Biochemist: The target is a SKP1 component POZ domain-containing protein from Lotus japonicus, possibly just one domain of it.

Target sequence: MASPSLSKEMKAVEIFIDDDDKAFIIPLPEVSSQDLVKIIEYCKQRRTAANAKDFDAEFAKALNNKELLSLIAAANYLNMADLLDLLSQCIVDRV

The starting binder is a nanobody, numbered sequentially along its chain: QVQLVESGGGLVRPGGSLRLSCAASGSIVDFFLMGWYRQAPGKQRELVARIVFDRHTKYADSVKGRFTISRDNAKNAVYLQMNSLKPEDTAVYYCNAIPADPSLPEYWGQGTQVTVSS

Folding the sequences together gives this model.
Amino acid sequence: MASPSLSKEMKAVEIFIDDDDKAFIIPLPEVSSQDLVKIIEYCKQRRTAANAKDFDAEFAKALNNKELLSLIAAANYLNMADLLDLLSQCIVDRV
Amino acid sequence: QVQLVESGGGLVRPGGSLRLSCAASGSIVDFFLMGWYRQAPGKQRELVARIVFDRHTKYADSVKGRFTISRDNAKNAVYLQMNSLKPEDTAVYYCNAIPADPSLPEYWGQGTQVTVSS
């Protein structure tokens, strides 16, 4: 099944999604499958959100501290600066 | 086990400079965030500056352009260069760090006094 295009914030996922000929699964051993699923859904849903800032706030609010720290590490590994800023601010506000 | 140790506080004239340092002793803990808070007598503790990993900084509006936070990840150390100090900067400055491991709590230093006075 051909994958839709993802946002520019996620270079590794772009490689995986931009292959029109066939889907590739890029091994990301530093990113858990659970975190990867959350990141992919974030990117897909944010693209269609009526208000990106409201979507970002609700996404971050739904995560507990364990999930936030895990995604922060993943976002840092994937060089997703905007997501990293969002998640980092959220954990700072909770502590 | 892990302790944050601040240094570099002291007495300085208005317009002067100080550099605060904070290092983690026992340094087997990776911190994703390190920063500085301050508390003046009778006031609430407030954020001064923080840095996420070694790239994303945030500053209180009252210190922007005068203070610079930096970090040495290899030493688990964070620094605060304070220039153009004002009497309003007088406070106890606390180092803060948040571990990358979600099972560990945040850590605070004991504080270092900064006094800006004629």
């Amino acid at each position: 099944m051909a994958s839709p295009s993802l946002s520019k914030e996620m270079k590794a996922v772009e490689i995986f999604i931009d292959d029109d000929d066939k889907a590739f699964i890029i091994p990301l051993p530093e990113v858990s499958s659970q975190d990867l699923v959350k990141i992919i859904e974030y990117c897909k849903q944010r693209r269609t959100a009526a208000n990106a800032k409201d979507f970002d706030a609700e996404f971050a609010k739904a995560l507990n501290n364990k999930e936030l720290l895990s995604l922060i590490a993943a976002a840092n590994y994937l060089n997703m600066a905007d997501l990293l800023d969002l998640l980092s601010q959220c954990i700072v506000d909770r502590v | 086990q892990v302790q944050l140790v601040e240094s570099g506080g002291g007495l300085v004239r208005p317009g002067g400079s100080l550099r605060l340092s904070c290092a983690a002793s026992g340094s087997i803990v990776d911190f994703f965030l390190m920063g500085w808070y301050r508390q003046a007598p009778g006031k609430q503790r407030e954020l001064v500056a923080r840095i996420v990993f070694d790239r994303h900084t945030k500053y209180a509006d009252s210190v922007k352009g005068r203070f610079t936070i930096s970090r040495d990840n290899a030493k688990n150390a964070v620094y605060l260069q304070m220039n153009s100090l004002k009497p309003e900067d007088t406070a106890v400055y606390y180092c803060n760090a948040i571990p990358a491991d979600p099972s560990l709590p945040e850590y605070w230093g004991q504080g270092t006094q900064v006094t800006v006075s004629s």

Where is the site?

Structural biologist: On a mostly helical surface from target Asn65 to Val95, mixing hydrophobic and polar side chains. All structures and binding outcomes here are computed, with no affinity measurements behind them. Each step is made on the running best and compared with it.

Biochemist: What does p.Phe32Leu+p.Arg55Tyr do to the starting nanobody?

Structural biologist: Phe32, in the CDR1 binding loop, rests against target Leu69, Ile72 and Ile91, while Arg55 in CDR2 hydrogen-bonds to target Asn79. The variant ranks lower. No reliable binding arrangement emerges, so the cost could lie in shrinking a hydrophobic side chain, replacing a polar one, or both.

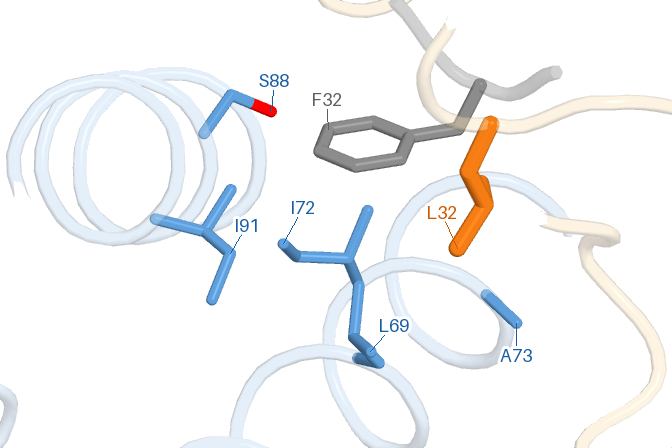
Binder p.Phe32Leu near target Leu69, Ile72 and Ile91, with the old side chain gray, the new one orange and target residues blue. Each close-up shows one of several predicted models, with close polar atoms joined by dashes; the text follows the consensus of the predictions, so the two can differ.

Biochemist: And p.Arg50Val+p.His56Trp, both in CDR2?

Structural biologist: Arg50 hydrogen-bonds to target Gln89, and His56 lies against target Ala81 and Leu84. Computed binding goes down, and the binder's placement becomes uncertain. Valine cannot supply that hydrogen bond and tryptophan may be too bulky, but their effects are inseparable here.

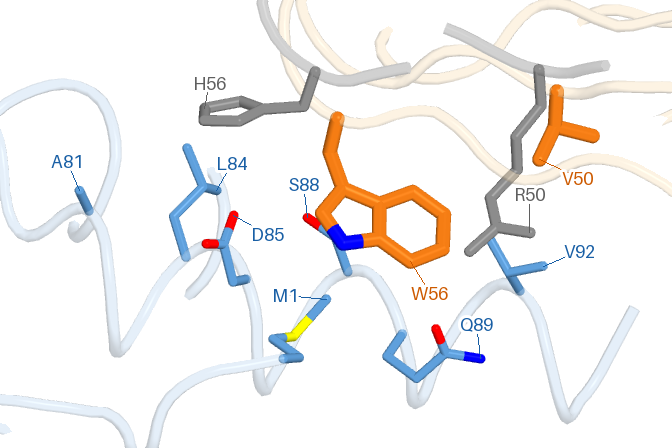
Binder p.Arg50Val+p.His56Trp with target Ala81, Leu84 and Gln89.

Biochemist: What about p.Arg50Leu+p.His56Arg?

Structural biologist: These replace the same partners of target Gln89, Ala81 and Leu84. The pair underperforms in silico, again without a dependable model. If an arginine at 56 offers anything, it apparently cannot offset what these mutations remove.

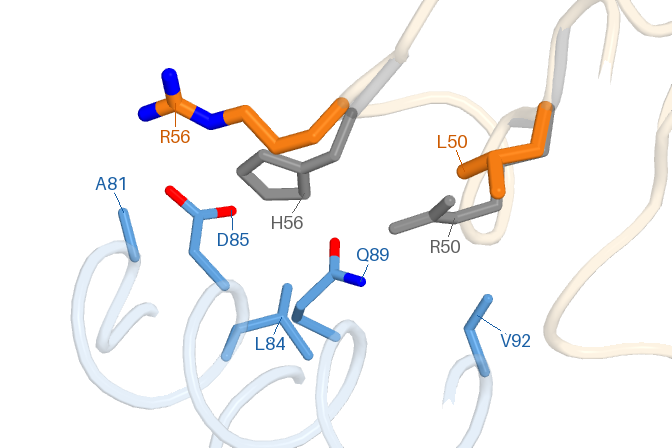
Binder p.Arg50Leu+p.His56Arg, overlaid on the earlier design's pose, with target Ala81, Leu84 and Gln89.

Biochemist: How does p.Pro102Glu in CDR3 fare?

Structural biologist: Pro102 touches target Lys66 and Leu69. This mutation is expected to enhance affinity greatly, and it becomes the running best. Glu102 sits against target Asn65 and Lys66. A negative charge plausibly suits the neighboring lysine, though no salt bridge is seen. Removing proline may also let the loop settle more comfortably.

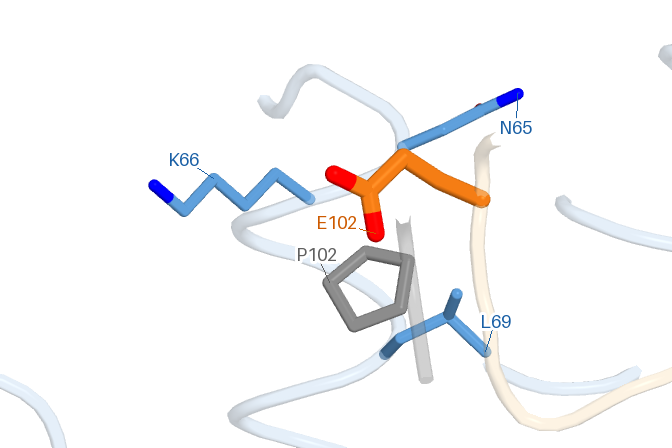
Binder p.Pro102Glu with target Asn65, Lys66 and Leu69.

Biochemist: With Glu102 in place, what follows from p.Lys58Asn?

Structural biologist: Lys58 in CDR2 only grazes target Asp85 and Gln89. The variant ranks far worse, with no trustworthy complex. Such faint contacts don't explain so large a drop.

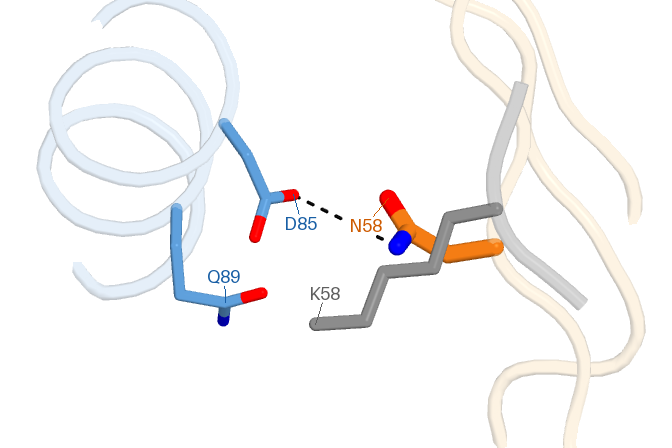
Binder p.Lys58Asn with target Asp85 and Gln89.

Biochemist: Then p.Phe32Met?

Structural biologist: In the running best, Phe32 meets target Leu69, Ile72, Ser88 and Ile91. Computed binding goes down sharply. Met32 keeps Leu69 and Ile72 but misses Ser88 and Ile91, suggesting that being hydrophobic is not enough without the shape to cover this patch.

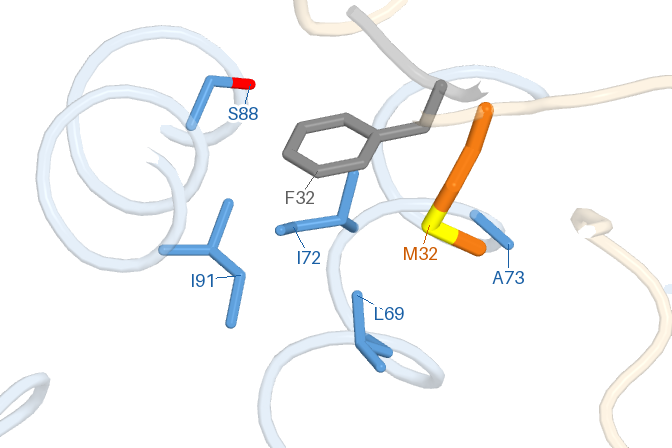
Binder p.Phe32Met with target Leu69, Ile72, Ser88 and Ile91.

Biochemist: What comes of p.Phe53Leu+p.Arg55Tyr in CDR2?

Structural biologist: Phe53 covers target Ile72, Ala73 and Asn76, and Arg55 now just brushes target Asn76 and Asn79. Together the mutations badly underperform in silico and leave the pose unresolved. Losing the flat ring against the helix may matter, although the tyrosine could also be responsible.

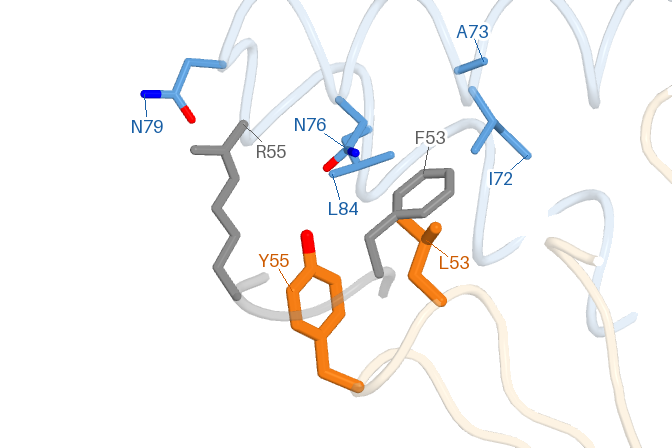
Binder p.Phe53Leu+p.Arg55Tyr with target Ile72, Ala73, Asn76 and Asn79.

Biochemist: Suppose both phenylalanines change, in p.Phe32Thr+p.Phe53Leu?

Structural biologist: Both touch target Ile72, with Phe32 extending to Leu69, Ser88 and Ile91, and Phe53 to Ala73 and Asn76. The design ranks lower and docks differently. Thr32 retains only target Leu69 and Ile72, while Leu53 trades target Ala73 for Leu84. The smaller pair probably fills the original site less well.

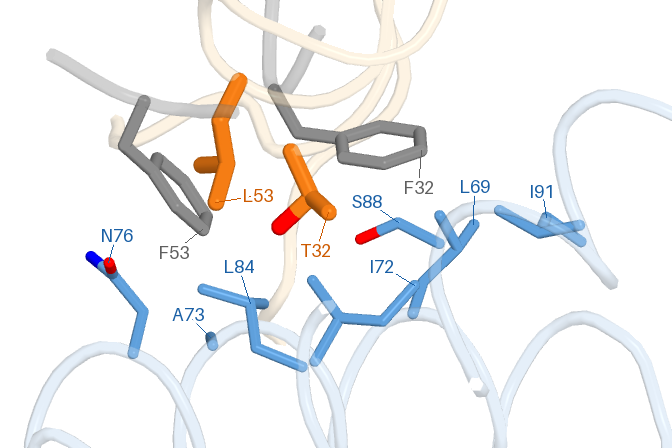
Binder p.Phe32Thr+p.Phe53Leu with target Leu69, Ile72, Asn76, Leu84 and Ile91.

Biochemist: And p.Phe53Glu alone?

Structural biologist: It replaces the ring lying on target Ile72, Ala73 and Asn76. The mutation is expected to reduce affinity severely, and no credible pose remains. Burying a carboxylate against isoleucine and alanine would cost it water without offering a countercharge, which is a likely reason.

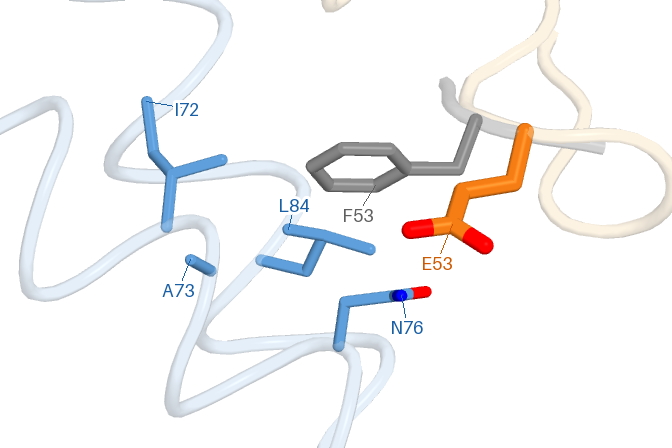
Binder p.Phe53Glu, overlaid on the earlier design's pose, with target Ile72, Ala73 and Asn76.

Biochemist: What does p.Ala100Ser do in CDR3?

Structural biologist: Ala100 makes only glancing contact with target Leu69. The variant outperforms in silico, so Ser100 joins Glu102 in the running best. Serine touches Leu69 just as lightly, leaving the gain unexplained by contacts. Its small hydroxyl might help the loop's shape or hydration.

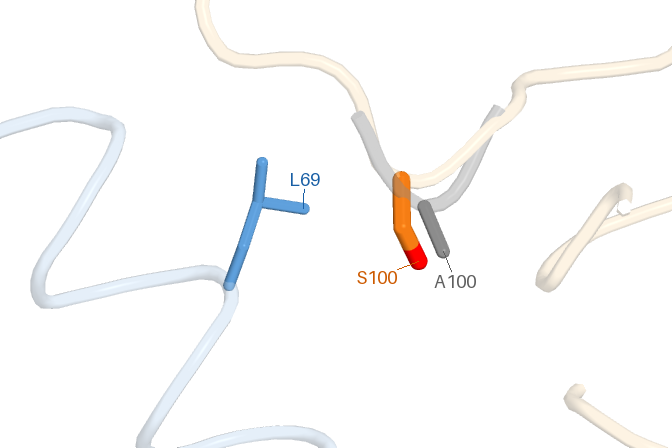
Binder p.Ala100Ser with target Leu69.

Biochemist: Further along that loop, how about p.Pro105Asp?

Structural biologist: Pro105 has no persistent contact with the target. Computed binding goes down. Asp105 has none either, but neighboring binder Leu104 loses target Arg94, while binder Arg55 gains a hydrogen bond to the backbone of target Asn76. Proline's rigidity may help position Leu104.

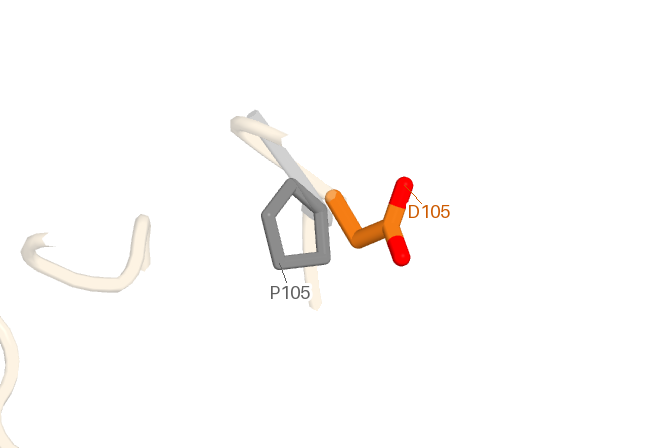
Binder p.Pro105Asp, with no target residue close enough to draw.

Biochemist: What happens with p.Phe32Ser+p.Val52Ser?

Structural biologist: Phe32 contacts target Leu69, Ile72 and Ile91, and Val52 in CDR2 leans on target Leu84. This ranks much worse, with no convincing placement. Small polar serines probably leave that hydrophobic surface poorly covered, though neither can be singled out.

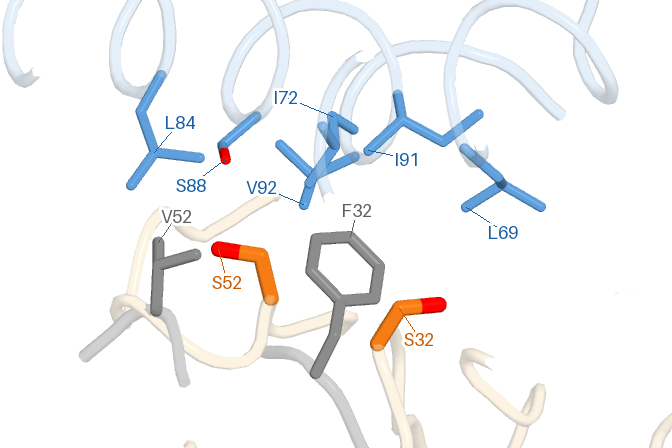
Binder p.Phe32Ser+p.Val52Ser with target Leu69, Ile72, Leu84 and Ile91.

Biochemist: And p.Lys58Asn, now alongside Ser100?

Structural biologist: Lys58 still only skims target Asp85 and Gln89. This time the ranking is essentially unchanged, and the running best keeps lysine. Asn58 hydrogen-bonds to target Asp85, while binder Arg50 loses its salt bridge to that residue, so the effects may cancel. The same mutation can evidently fare quite differently in closely related designs.

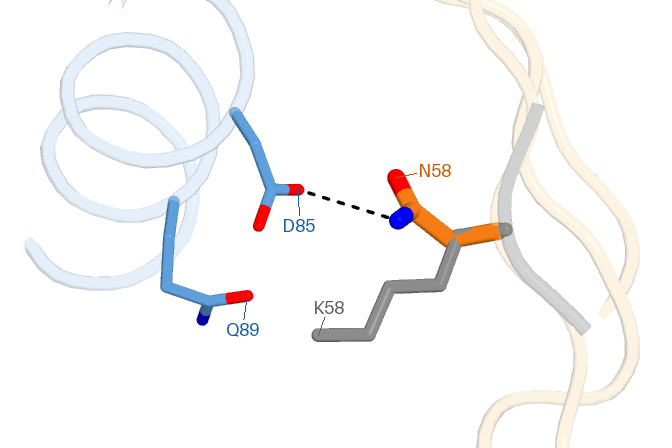
Binder p.Lys58Asn with target Asp85 and Gln89.

Biochemist: What about p.Arg50Ser by itself?

Structural biologist: Here Arg50 forms that salt bridge with target Asp85 and both touches and hydrogen-bonds to target Gln89. Computed binding goes down steeply, and the complex cannot be modelled with confidence. Serine presumably lacks the reach and charge for these partners. This isolates a cost at position 50 that the earlier pairs could only suggest.

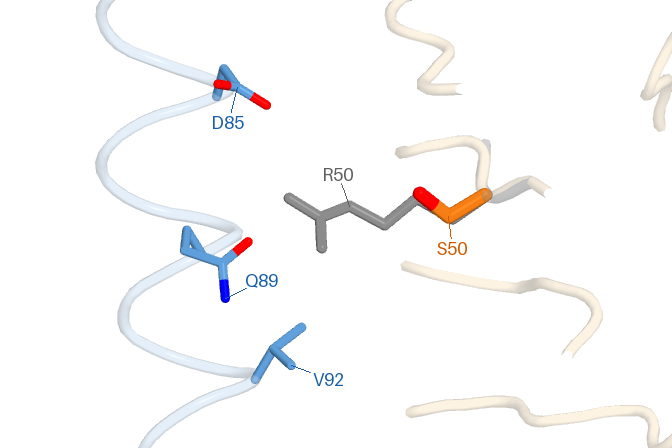
Binder p.Arg50Ser, overlaid on the earlier design's pose, with target Asp85 and Gln89.

Biochemist: How does p.Phe53Met compare?

Structural biologist: Phe53 currently lies on target Ile72 and Asn76. The variant ranks lower. Met53 holds Asn76 but lets go of Ile72, so a flexible chain seems a poorer match for this helix face than a broad, rigid ring.

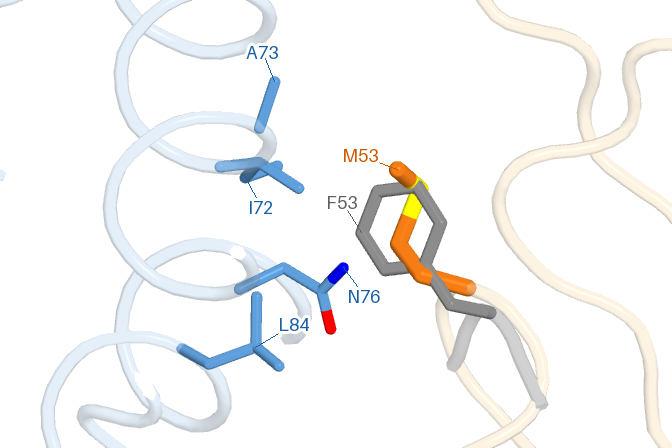
Binder p.Phe53Met with target Ile72 and Asn76.

Biochemist: In CDR1, what does p.Phe32Val+p.Leu33Ile give?

Structural biologist: Phe32 sits on target Leu69, Ile72 and Ile91, while Leu33 hardly reaches target Ser88 and Val92. The pair is expected to enhance affinity and is carried into the running best. Val32 keeps target Ile72 and Ile91, and Ile33 settles against target Ser88 and Ile91.

Elsewhere, binder Arg50 gains target Val92 but loses the Asp85 salt bridge, and binder Val52 moves from target Leu84 to Ile72. Binder Arg55 hydrogen-bonds to the target Asn76 backbone, and binder Leu104 leaves target Ile91. The compact, branched pair may let the surfaces nest better, but neither mutation earns the credit alone.

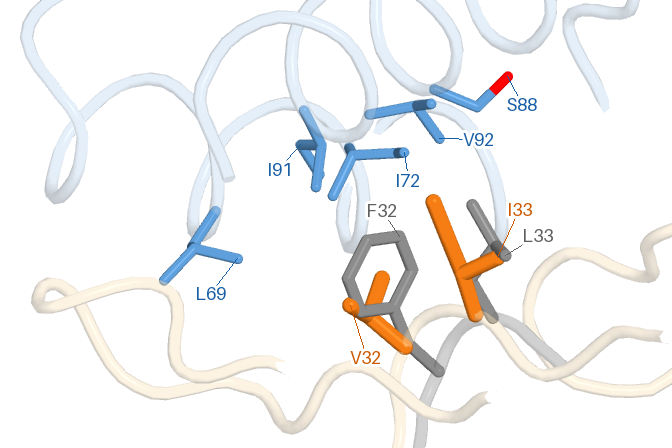
Binder p.Phe32Val+p.Leu33Ile with target Ile72, Ser88, Ile91 and Val92.

Biochemist: From there, what about p.Lys58Asp?

Structural biologist: Lys58 has only marginal contact with target Gln89. The variant underperforms in silico by a wide margin. The binder shifts, leaving Asp58 grazing target Val92. Binder Arg50 swaps its hydrogen bond with target Gln89 for bonds to the Val92 and Val95 backbone. Binder Val32 gains target Leu69, but Ile33 loses target Ser88 and Val52 loses target Ile72. Repulsion from target Asp85 might drive the shift.

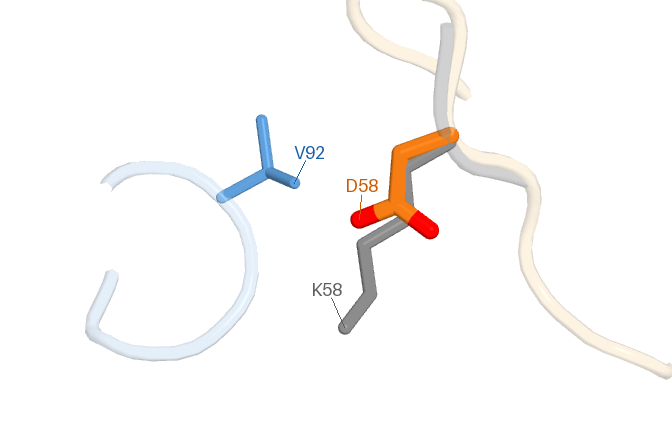
Binder p.Lys58Asp with target Val92, the old binder overlaid on the new pose.

Biochemist: And p.Arg50Lys?

Structural biologist: Arg50 hydrogen-bonds to target Gln89 and rests on target Val92. Although the charge is kept, the variant ranks far lower. The pose moves, and Lys50, still against target Val92, bonds to the backbone there and at Val95. Binder Val32 and Ile33 pick up target Leu69, and Val52 picks up target Ser88. However, Ile33 loses Ser88, Val52 loses Ile72, and binder Arg55 loses its bond to target Asn76. Arginine's longer reach and forked tip seem to hold the binder in register.

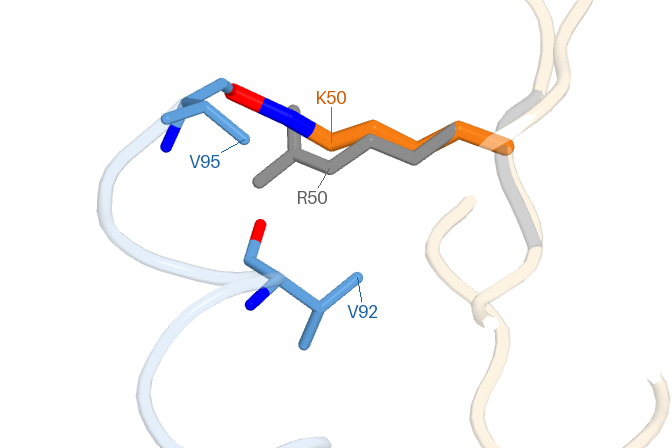
Binder p.Arg50Lys with target Val92 and Val95, the old binder overlaid on the new pose.

Biochemist: What does p.Ser100Leu bring?

Structural biologist: Ser100 lightly brushes target Leu69. Computed binding goes down heavily. Leu100 touches Leu69 no more firmly. Binder Val52 regains target Leu84, but binder Val32, Ile33 and Arg50 lose target Ile72, Ile91 and Val92, respectively. The extra bulk probably disturbs the surrounding fit.

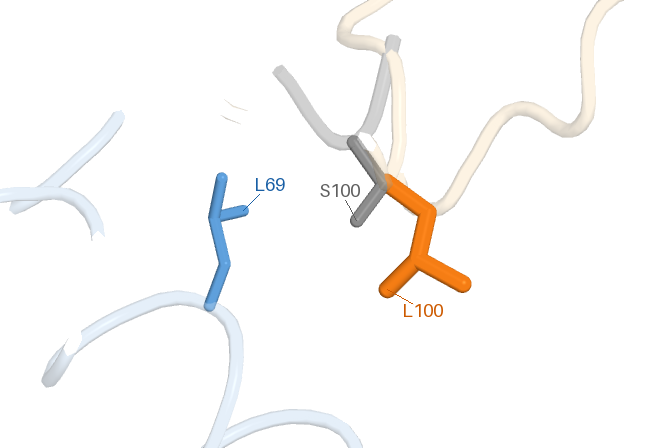
Binder p.Ser100Leu with target Leu69.

Biochemist: Which design comes out best overall?

Structural biologist: The one with p.Phe32Val+p.Leu33Ile+p.Ala100Ser+p.Pro102Glu. It ranks far better than the start, and its interface is predicted with confidence.

Its sequence is: QVQLVESGGGLVRPGGSLRLSCAASGSIVDFVIMGWYRQAPGKQRELVARIVFDRHTKYADSVKGRFTISRDNAKNAVYLQMNSLKPEDTAVYYCNAIPSDESLPEYWGQGTQVTVSS

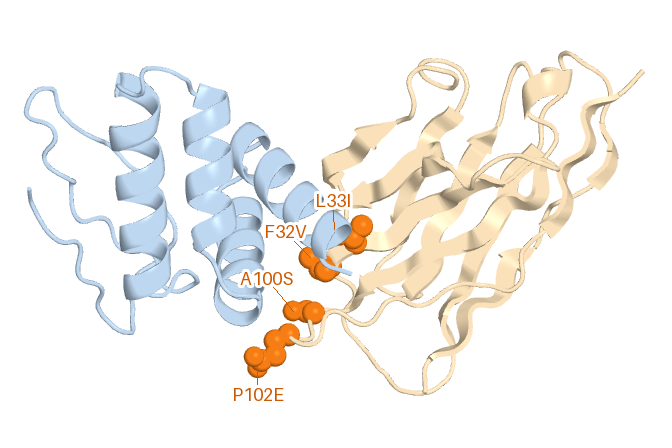
The final complex, with the target pale blue, the binder pale orange and side chains that differ from the start as orange spheres.

Biochemist: So what does this target want from a binder?

Structural biologist: The predictions favor a hydrophobic center with well-placed polar groups around it. Branched binder residues Val32, Ile33, Val52 and Ile98 cover target Ile72 and Ile91, while the Phe53 ring lies across target Ile72, Ala73 and Asn76. Position 50 favors arginine, reaching target Gln89 and Val92, and position 102 favors glutamate beside target Asn65 and Lys66, with its backbone hydrogen-bonded to Asn65.

Other modelled contacts are never varied alone. Binder Arg55 bonds to the target Asn76 backbone, and His56 bonds to target Asp85 while touching Ala81 and Leu84. Binder Leu104 rests on target Asn65, Leu69 and Arg94, and Glu106 on target Val95.

At the binder's margins, the predictions favor a small serine at 100, proline at 105 and keeping lysine at 58. They argue against acids at 53, 58 or 105, methionine at 32 or 53, bulk at 100, and replacing Arg50, even with another positive side chain.